Interviewer: How does a small protein hold on to an exposed strand, with backbone groups that need hydrogen bonds and a mix of oily and charged side chains around it? That is the problem at this site on a bacterial ribulose-phosphate 3-epimerase.

The target sequence is: MITVHVEAEHDVAETLRRIREAGCQAGLALNPATPFEAAIPFLDQIDLLLCMTVVPGFGGQAFMAEVLPKISAAAAYRDQHGLSYHIEVDGGIVTETAGRCGQAGANVMVAGSSTFRAPDMAAAVAQIREA

The starting minibinder, of 86 residues, is: GDVKIRMFFPRKGNRFTLIATKTYDGRTVEKEITVEVKDPNEDSRRTATLELGDLRLTVTHTVRNGRPSAHVILRQGDNRFEFTFN

Designer: All structures and binding outcomes here are computed, with no measurements behind them. The binder's first strand pairs with the target backbone at Asn107, Met109, Ala111 and Ser113. Its seventh strand lays phenylalanines against the target, around Val94, Ala98 and Phe116.

Interviewer: Each candidate mutates the parent sequence, meaning the best binder so far. True or false: R11V with F83W changes predicted binding very little.

Designer: False; predicted binding deteriorates. In a binder loop, Val11 loses arginine's salt bridge to target Asp79. On the seventh strand, the bulkier Trp83 keeps target Ala98 but loses Gly99, and the binder shifts position. Either mutation could be responsible.

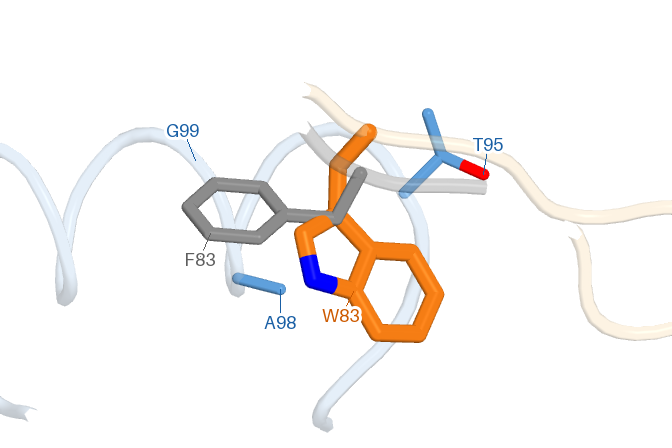
F83W near target Thr95, Ala98 and Gly99, with the old binder laid onto the new pose; the old side chain is gray, the new one orange and target residues blue. In every panel, a dashed line is a polar contact in that particular model; the description keeps to bonds found in a majority of the models.

Interviewer: Is binding impaired by M7R?

Designer: Yes, severely, in the prediction. Binder Met7, on the first strand, pairs with the backbone of target Met109 and rests against that residue. With arginine, the binder cannot be placed reliably. I infer that a charge is poorly suited to this nonpolar spot.

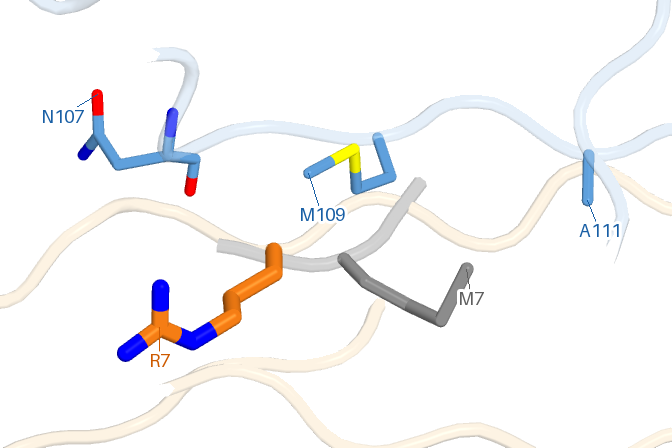
M7R laid onto the earlier pose, with target Asn107, Met109 and Ala111.

Interviewer: I need a binder at least as good as the parent sequence. Does Q76M clear that bar?

Designer: Yes, it is predicted to surpass it. Gln76, on the binder's sixth strand, only grazes target Ser113 and Phe116, whereas methionine settles against Phe116. A flexible, nonpolar side chain plausibly suits that aromatic ring. Q76M joins the parent sequence.

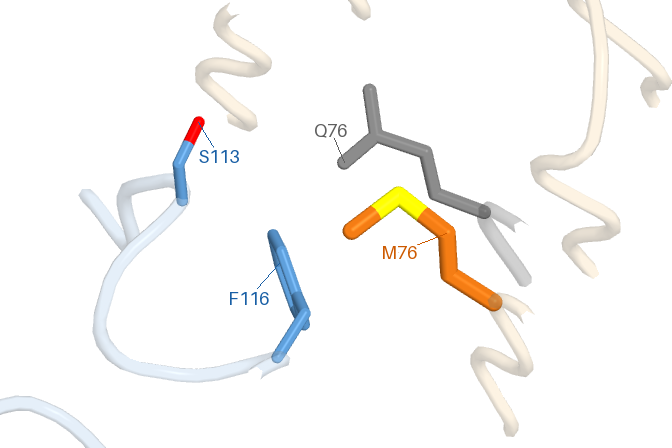
Q76M beside target Ser113 and Phe116.

Interviewer: Is the effect of F8D with N79W on affinity positive, negative, or null?

Designer: Strongly negative, as modelled. Binder Phe8 covers target His86 and Val108, while Asp8 retains only Val108. Binder Trp79 still meets target Phe116 but loses asparagine's hydrogen bond to its backbone. Both losses could matter, and this candidate doesn't separate them.

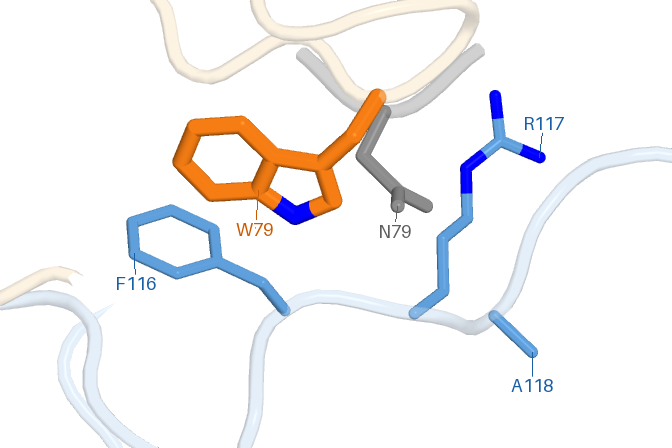
N79W with target Phe116, Arg117 and Ala118.

Interviewer: Should M7L with F83Q be considered a gain-of-binding candidate?

Designer: No, predicted binding falls sharply, and no dependable complex emerges. In the parent sequence, binder Met7 and Phe83 both touch target Met109, with Phe83 also covering Ala98 and Gly99. Branched leucine, polar glutamine or both may disrupt that cluster.

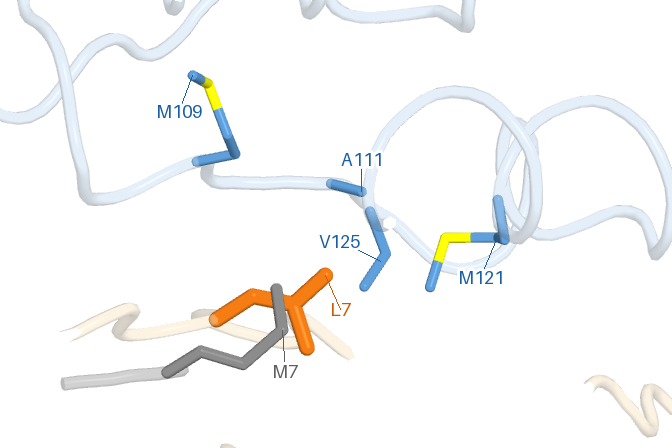
M7L with target Met109, Ala111, Met121 and Val125.

Interviewer: True or false: P10H with E82H makes little difference to binding.

Designer: False; computed binding weakens. Binder Pro10 brushes target Asn107, while His10 finds no lasting partner. Binder His82 keeps the backbone hydrogen bond to target Thr95 and adds packing there. However, the binder moves and its Arg11 loses the bridge to target Asp79, which may outweigh that addition.

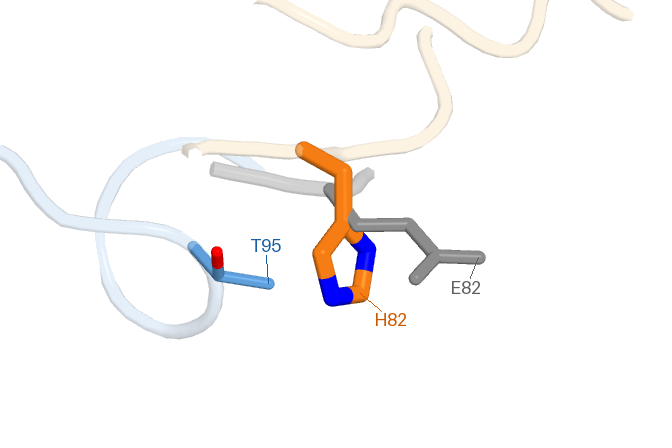
E82H beside target Thr95, with the old binder laid onto the new pose.

Interviewer: Does R11H impair binding?

Designer: Yes, the predicted loss is large. Binder Arg11 lies along target Arg78 and Asn107 and pairs with Asp79, whereas histidine merely skims target Gly105. Arginine's reach and charge seem valuable despite the like charge on Arg78.

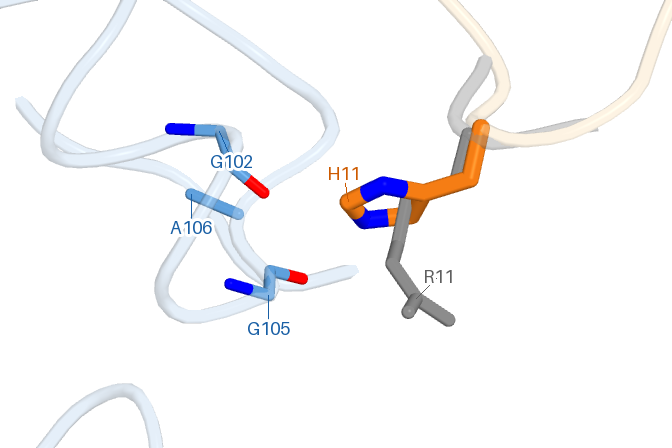
R11H near target Gly102, Gly105 and Ala106, with the old binder laid onto the new pose.

Interviewer: Does K4R with I5M at least match the parent sequence?

Designer: No, it is predicted to fall far short. Binder Arg4 stays against target Val110 and adds a salt bridge to Asp90. Binder Met5, like isoleucine, pairs with target Ala111 and touches Phe116. These contacts don't explain the decline.

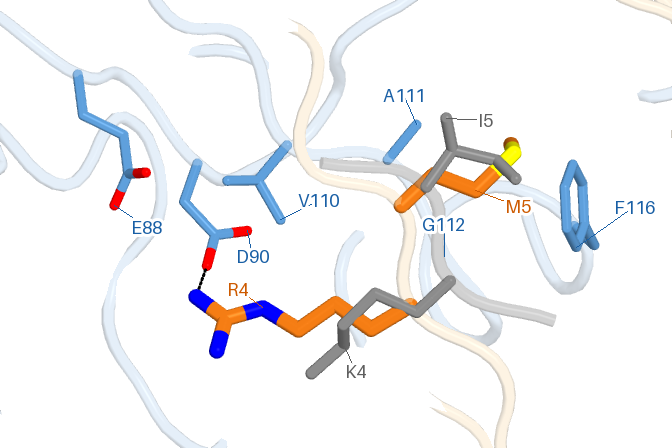
K4R and I5M with target Glu88, Asp90, Val110, Ala111 and Phe116.

Interviewer: Is V3H positive, negative, or null for affinity?

Designer: Very negative, by prediction. Binder His3 keeps the backbone pairing with target Ser113 but loses a second hydrogen bond to it. Elsewhere, binder Phe81 leaves target Phe116. The larger, more polar ring may unsettle this end of the strand.

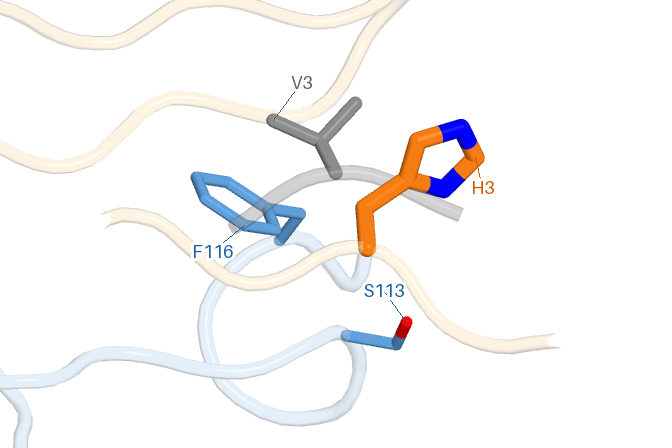
V3H beside target Ser113 and Phe116.

Interviewer: Does D2N count as a gain-of-binding mutation?

Designer: No, it loses a great deal of predicted binding. Binder Asp2 hardly reaches target Ser113, whereas asparagine hydrogen-bonds to it, and binder Lys4 gains a bridge to target Asp90. The binder also repositions, but the contacts offer no clear cause.

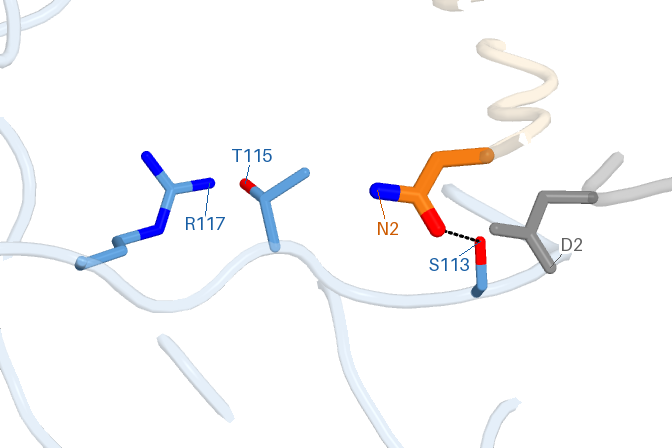
D2N with target Ser113, Thr115 and Arg117.

Interviewer: True or false: K4T leaves binding about where it is.

Designer: False; modelled binding deteriorates greatly. Binder Lys4 rests against target Val110, while threonine makes only glancing contact with Val110, Ala111 and Gly112. Lysine's long hydrocarbon stem probably supplies useful packing, though the candidate containing Arg4 shows that keeping this contact is no guarantee.

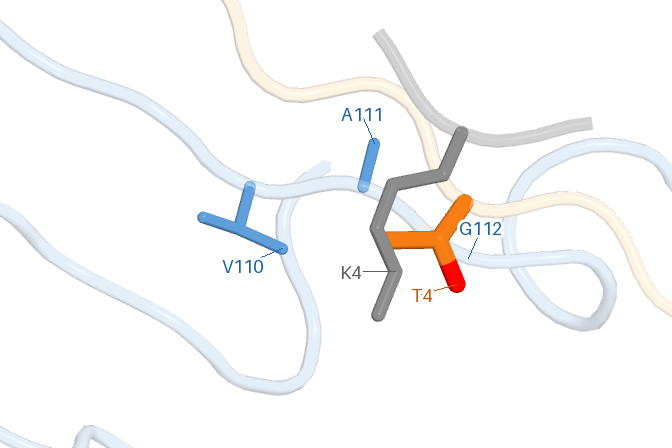
K4T with target Val110, Ala111 and Gly112.

Interviewer: Is binding impaired by M7S with F85Y?

Designer: Yes, heavily, according to the prediction, which finds no trustworthy arrangement. Binder Met7 and Phe85 both contact target Met109 in the parent sequence. Serine removes nonpolar bulk and tyrosine adds a hydroxyl, so either could spoil that patch.

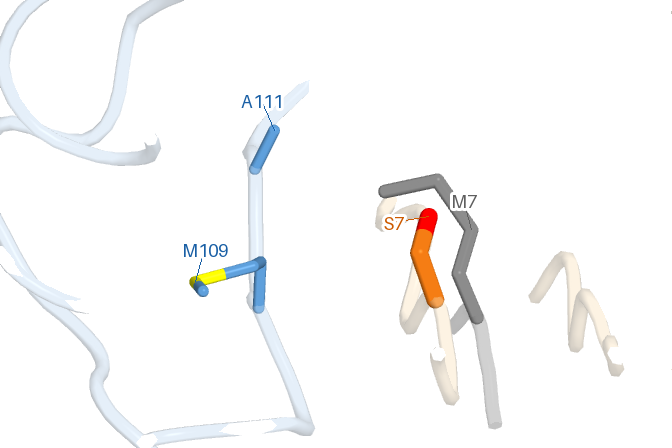
M7S beside target Met109 and Ala111.

Interviewer: With the parent sequence as the bar, does F81W clear it?

Designer: No, its predicted binding falls short. Binder Phe81 spans target Val94 and Phe116. Tryptophan keeps Phe116 but exchanges Val94 for Thr115, suggesting that the larger ring fits this space less well.

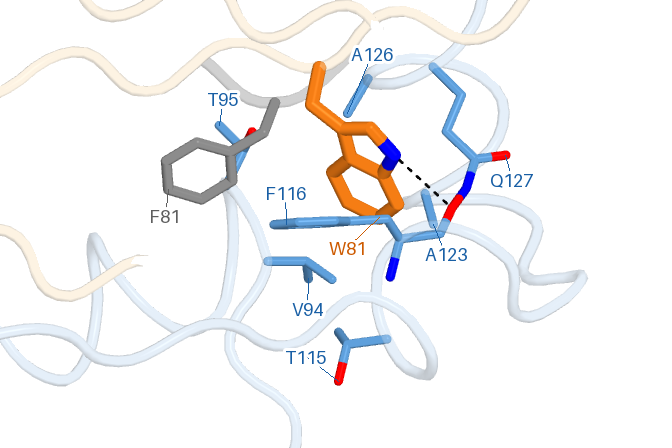
F81W among target Val94, Thr95, Thr115 and Phe116.

Interviewer: Is the effect of R11E positive, negative, or null?

Designer: Strongly negative for computed affinity. Binder Glu11 holds none of arginine's contacts, and binder Phe9 loses a hydrogen bond to target Asn107. Glutamate might seem a good partner for target Arg78, but no such pair forms. Like valine and histidine, it gives up the bridge to target Asp79, a plausible shared cost.

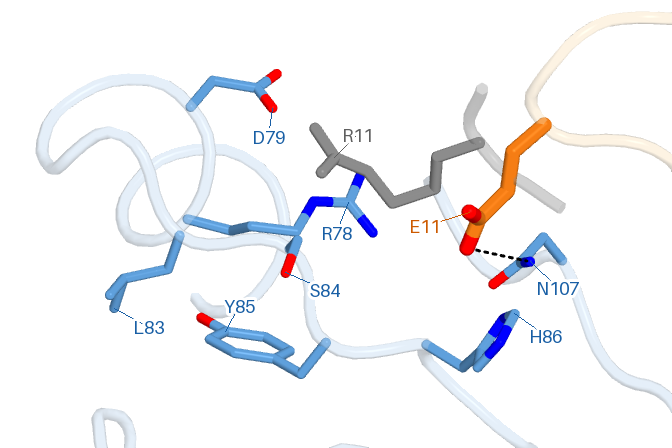
R11E with target Arg78, Asp79, His86 and Asn107.

Interviewer: Should M76S be considered a gain-of-binding mutation?

Designer: No, it is expected to lose binding. Binder Met76 reaches target Phe116, whereas serine has no persistent contact. The binder shifts, and its Arg11 loses the salt bridge. Serine is probably too short for this position.

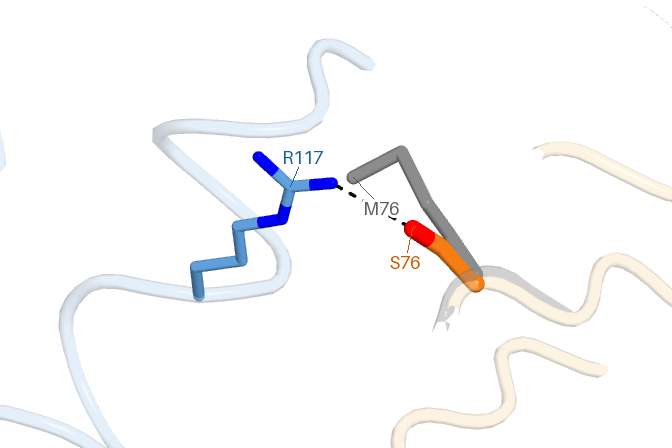
M76S near target Arg117, with the old binder laid onto the new pose.

Interviewer: True or false: R6H changes binding very little.

Designer: False; predicted binding drops steeply. On the binder's first strand, Arg6 forms a salt bridge with target Glu88 and lies across Val108 and Val110. Histidine keeps Val110, loses Val108 and offers Glu88 only a hydrogen bond. Both length and charge appear useful.

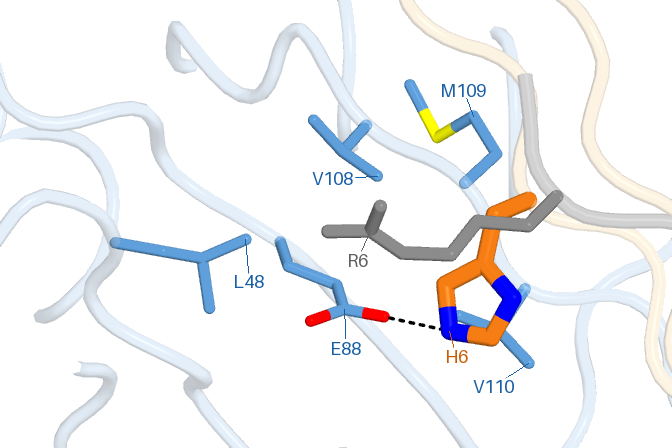
R6H with target Leu48, Glu88, Val108 and Val110.

Interviewer: Do D2L and F8N together impair binding?

Designer: Yes, modelled binding is much worse, and the binder's placement becomes uncertain. Binder Asp2 has only a faint contact with target Ser113, while binder Phe8 covers target His86 and Val108. Losing that ring is a reasonable suspect, but neither mutation is isolated.

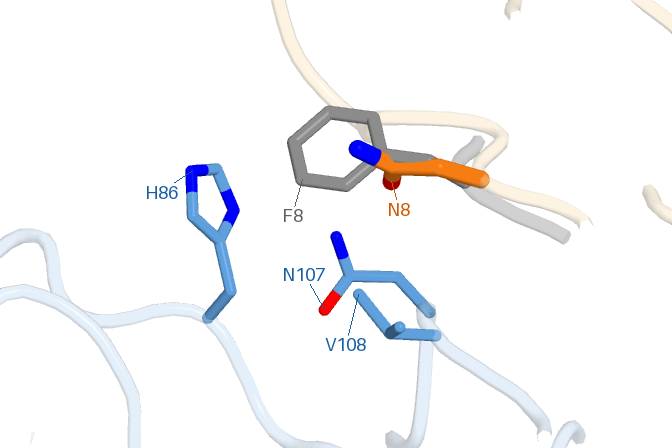
F8N laid onto the earlier pose, with target His86, Asn107 and Val108.

Interviewer: I still need to match the parent sequence. Does M76R with R80Y manage that?

Designer: Yes, and it surpasses it in predicted binding. Binder Arg76 keeps methionine's contact with target Phe116. On the binder's seventh strand, Arg80 has no stable partner, but Tyr80 pairs with the backbone of target Arg117 and leans on Pro119. That may offset losses elsewhere, including binder Arg11's salt bridge. Neither mutation can take sole credit, and both carry forward.

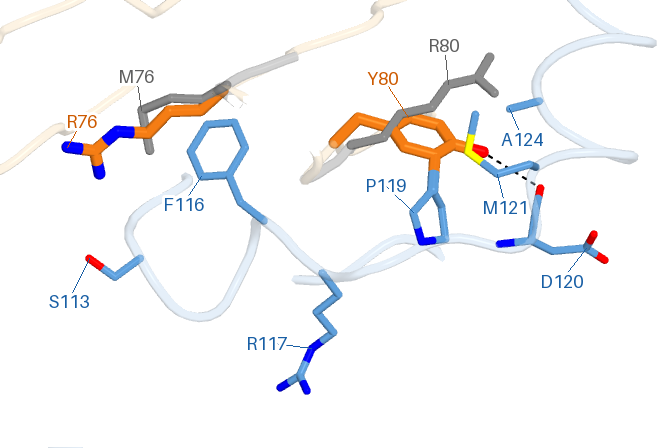
M76R and R80Y near target Phe116, Arg117 and Pro119, with the old binder laid onto the new pose.

Interviewer: Is the effect of P10D on affinity positive, negative, or null?

Designer: Positive, as predicted, so it is kept. Binder Pro10 has no regular target contact in this parent sequence, and aspartate only brushes target His86 and Asn107. However, binder Arg11 regains its bridge to target Asp79, and binder Val3 and Arg6 recover contacts, while Phe8 and Phe9 lose some packing. Replacing rigid proline may help indirectly by letting the loop adjust.

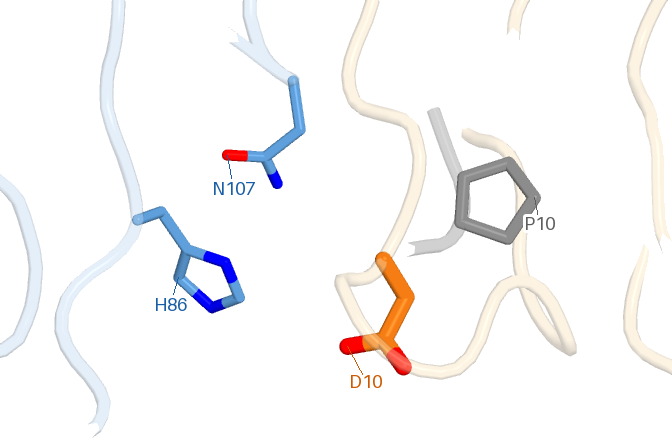
P10D beside target His86 and Asn107.

Interviewer: Which design comes out best overall?

Designer: The one carrying P10D, Q76R and R80Y relative to the start. Its predicted binding is far better than the starting design's, and its interface is modelled with confidence.

Its sequence is: GDVKIRMFFDRKGNRFTLIATKTYDGRTVEKEITVEVKDPNEDSRRTATLELGDLRLTVTHTVRNGRPSAHVILRRGDNYFEFTFN

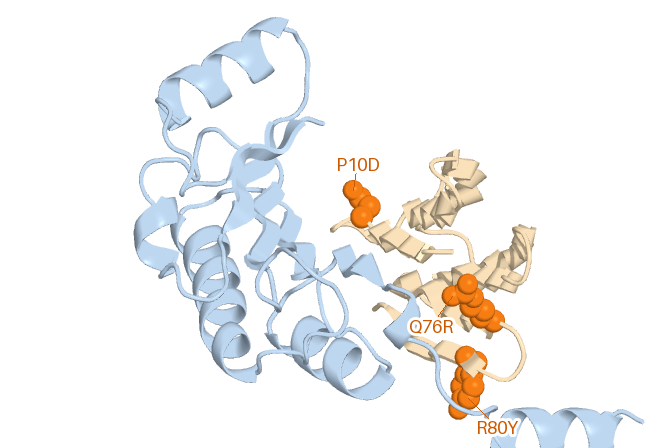
The whole final complex, with the target pale blue, the binder pale orange and side chains that differ from the start as orange spheres.

Interviewer: What does this target want from a binder?

Designer: The predictions favor backbone pairing through binder positions 3, 5, 7 and 9, supported by well-fitted side chains. That means compact Val3, long Lys4 against target Val110, and positive binder Arg6 and Arg11 reaching target Glu88 and Asp79. They also favor nonpolar cover: binder Met7, Phe83 and Phe85 around target Met109, binder Phe8 over target Val108, and binder Phe81 beside target Val94. The evidence for binder positions 8, 83 and 85 comes only from paired mutations.

Near target Phe116, they favor a long side chain that packs against it from binder position 76, with binder Tyr80 adding backbone pairing alongside. In the binder's loop, aspartate is preferred to proline at position 10. They argue against arginine at 7, a larger ring at 81, and shorter side chains at 4, 6, 11 or 76. Avoid judging a mutation by one added hydrogen bond or salt bridge, since several candidates gain one and are still predicted to bind far worse.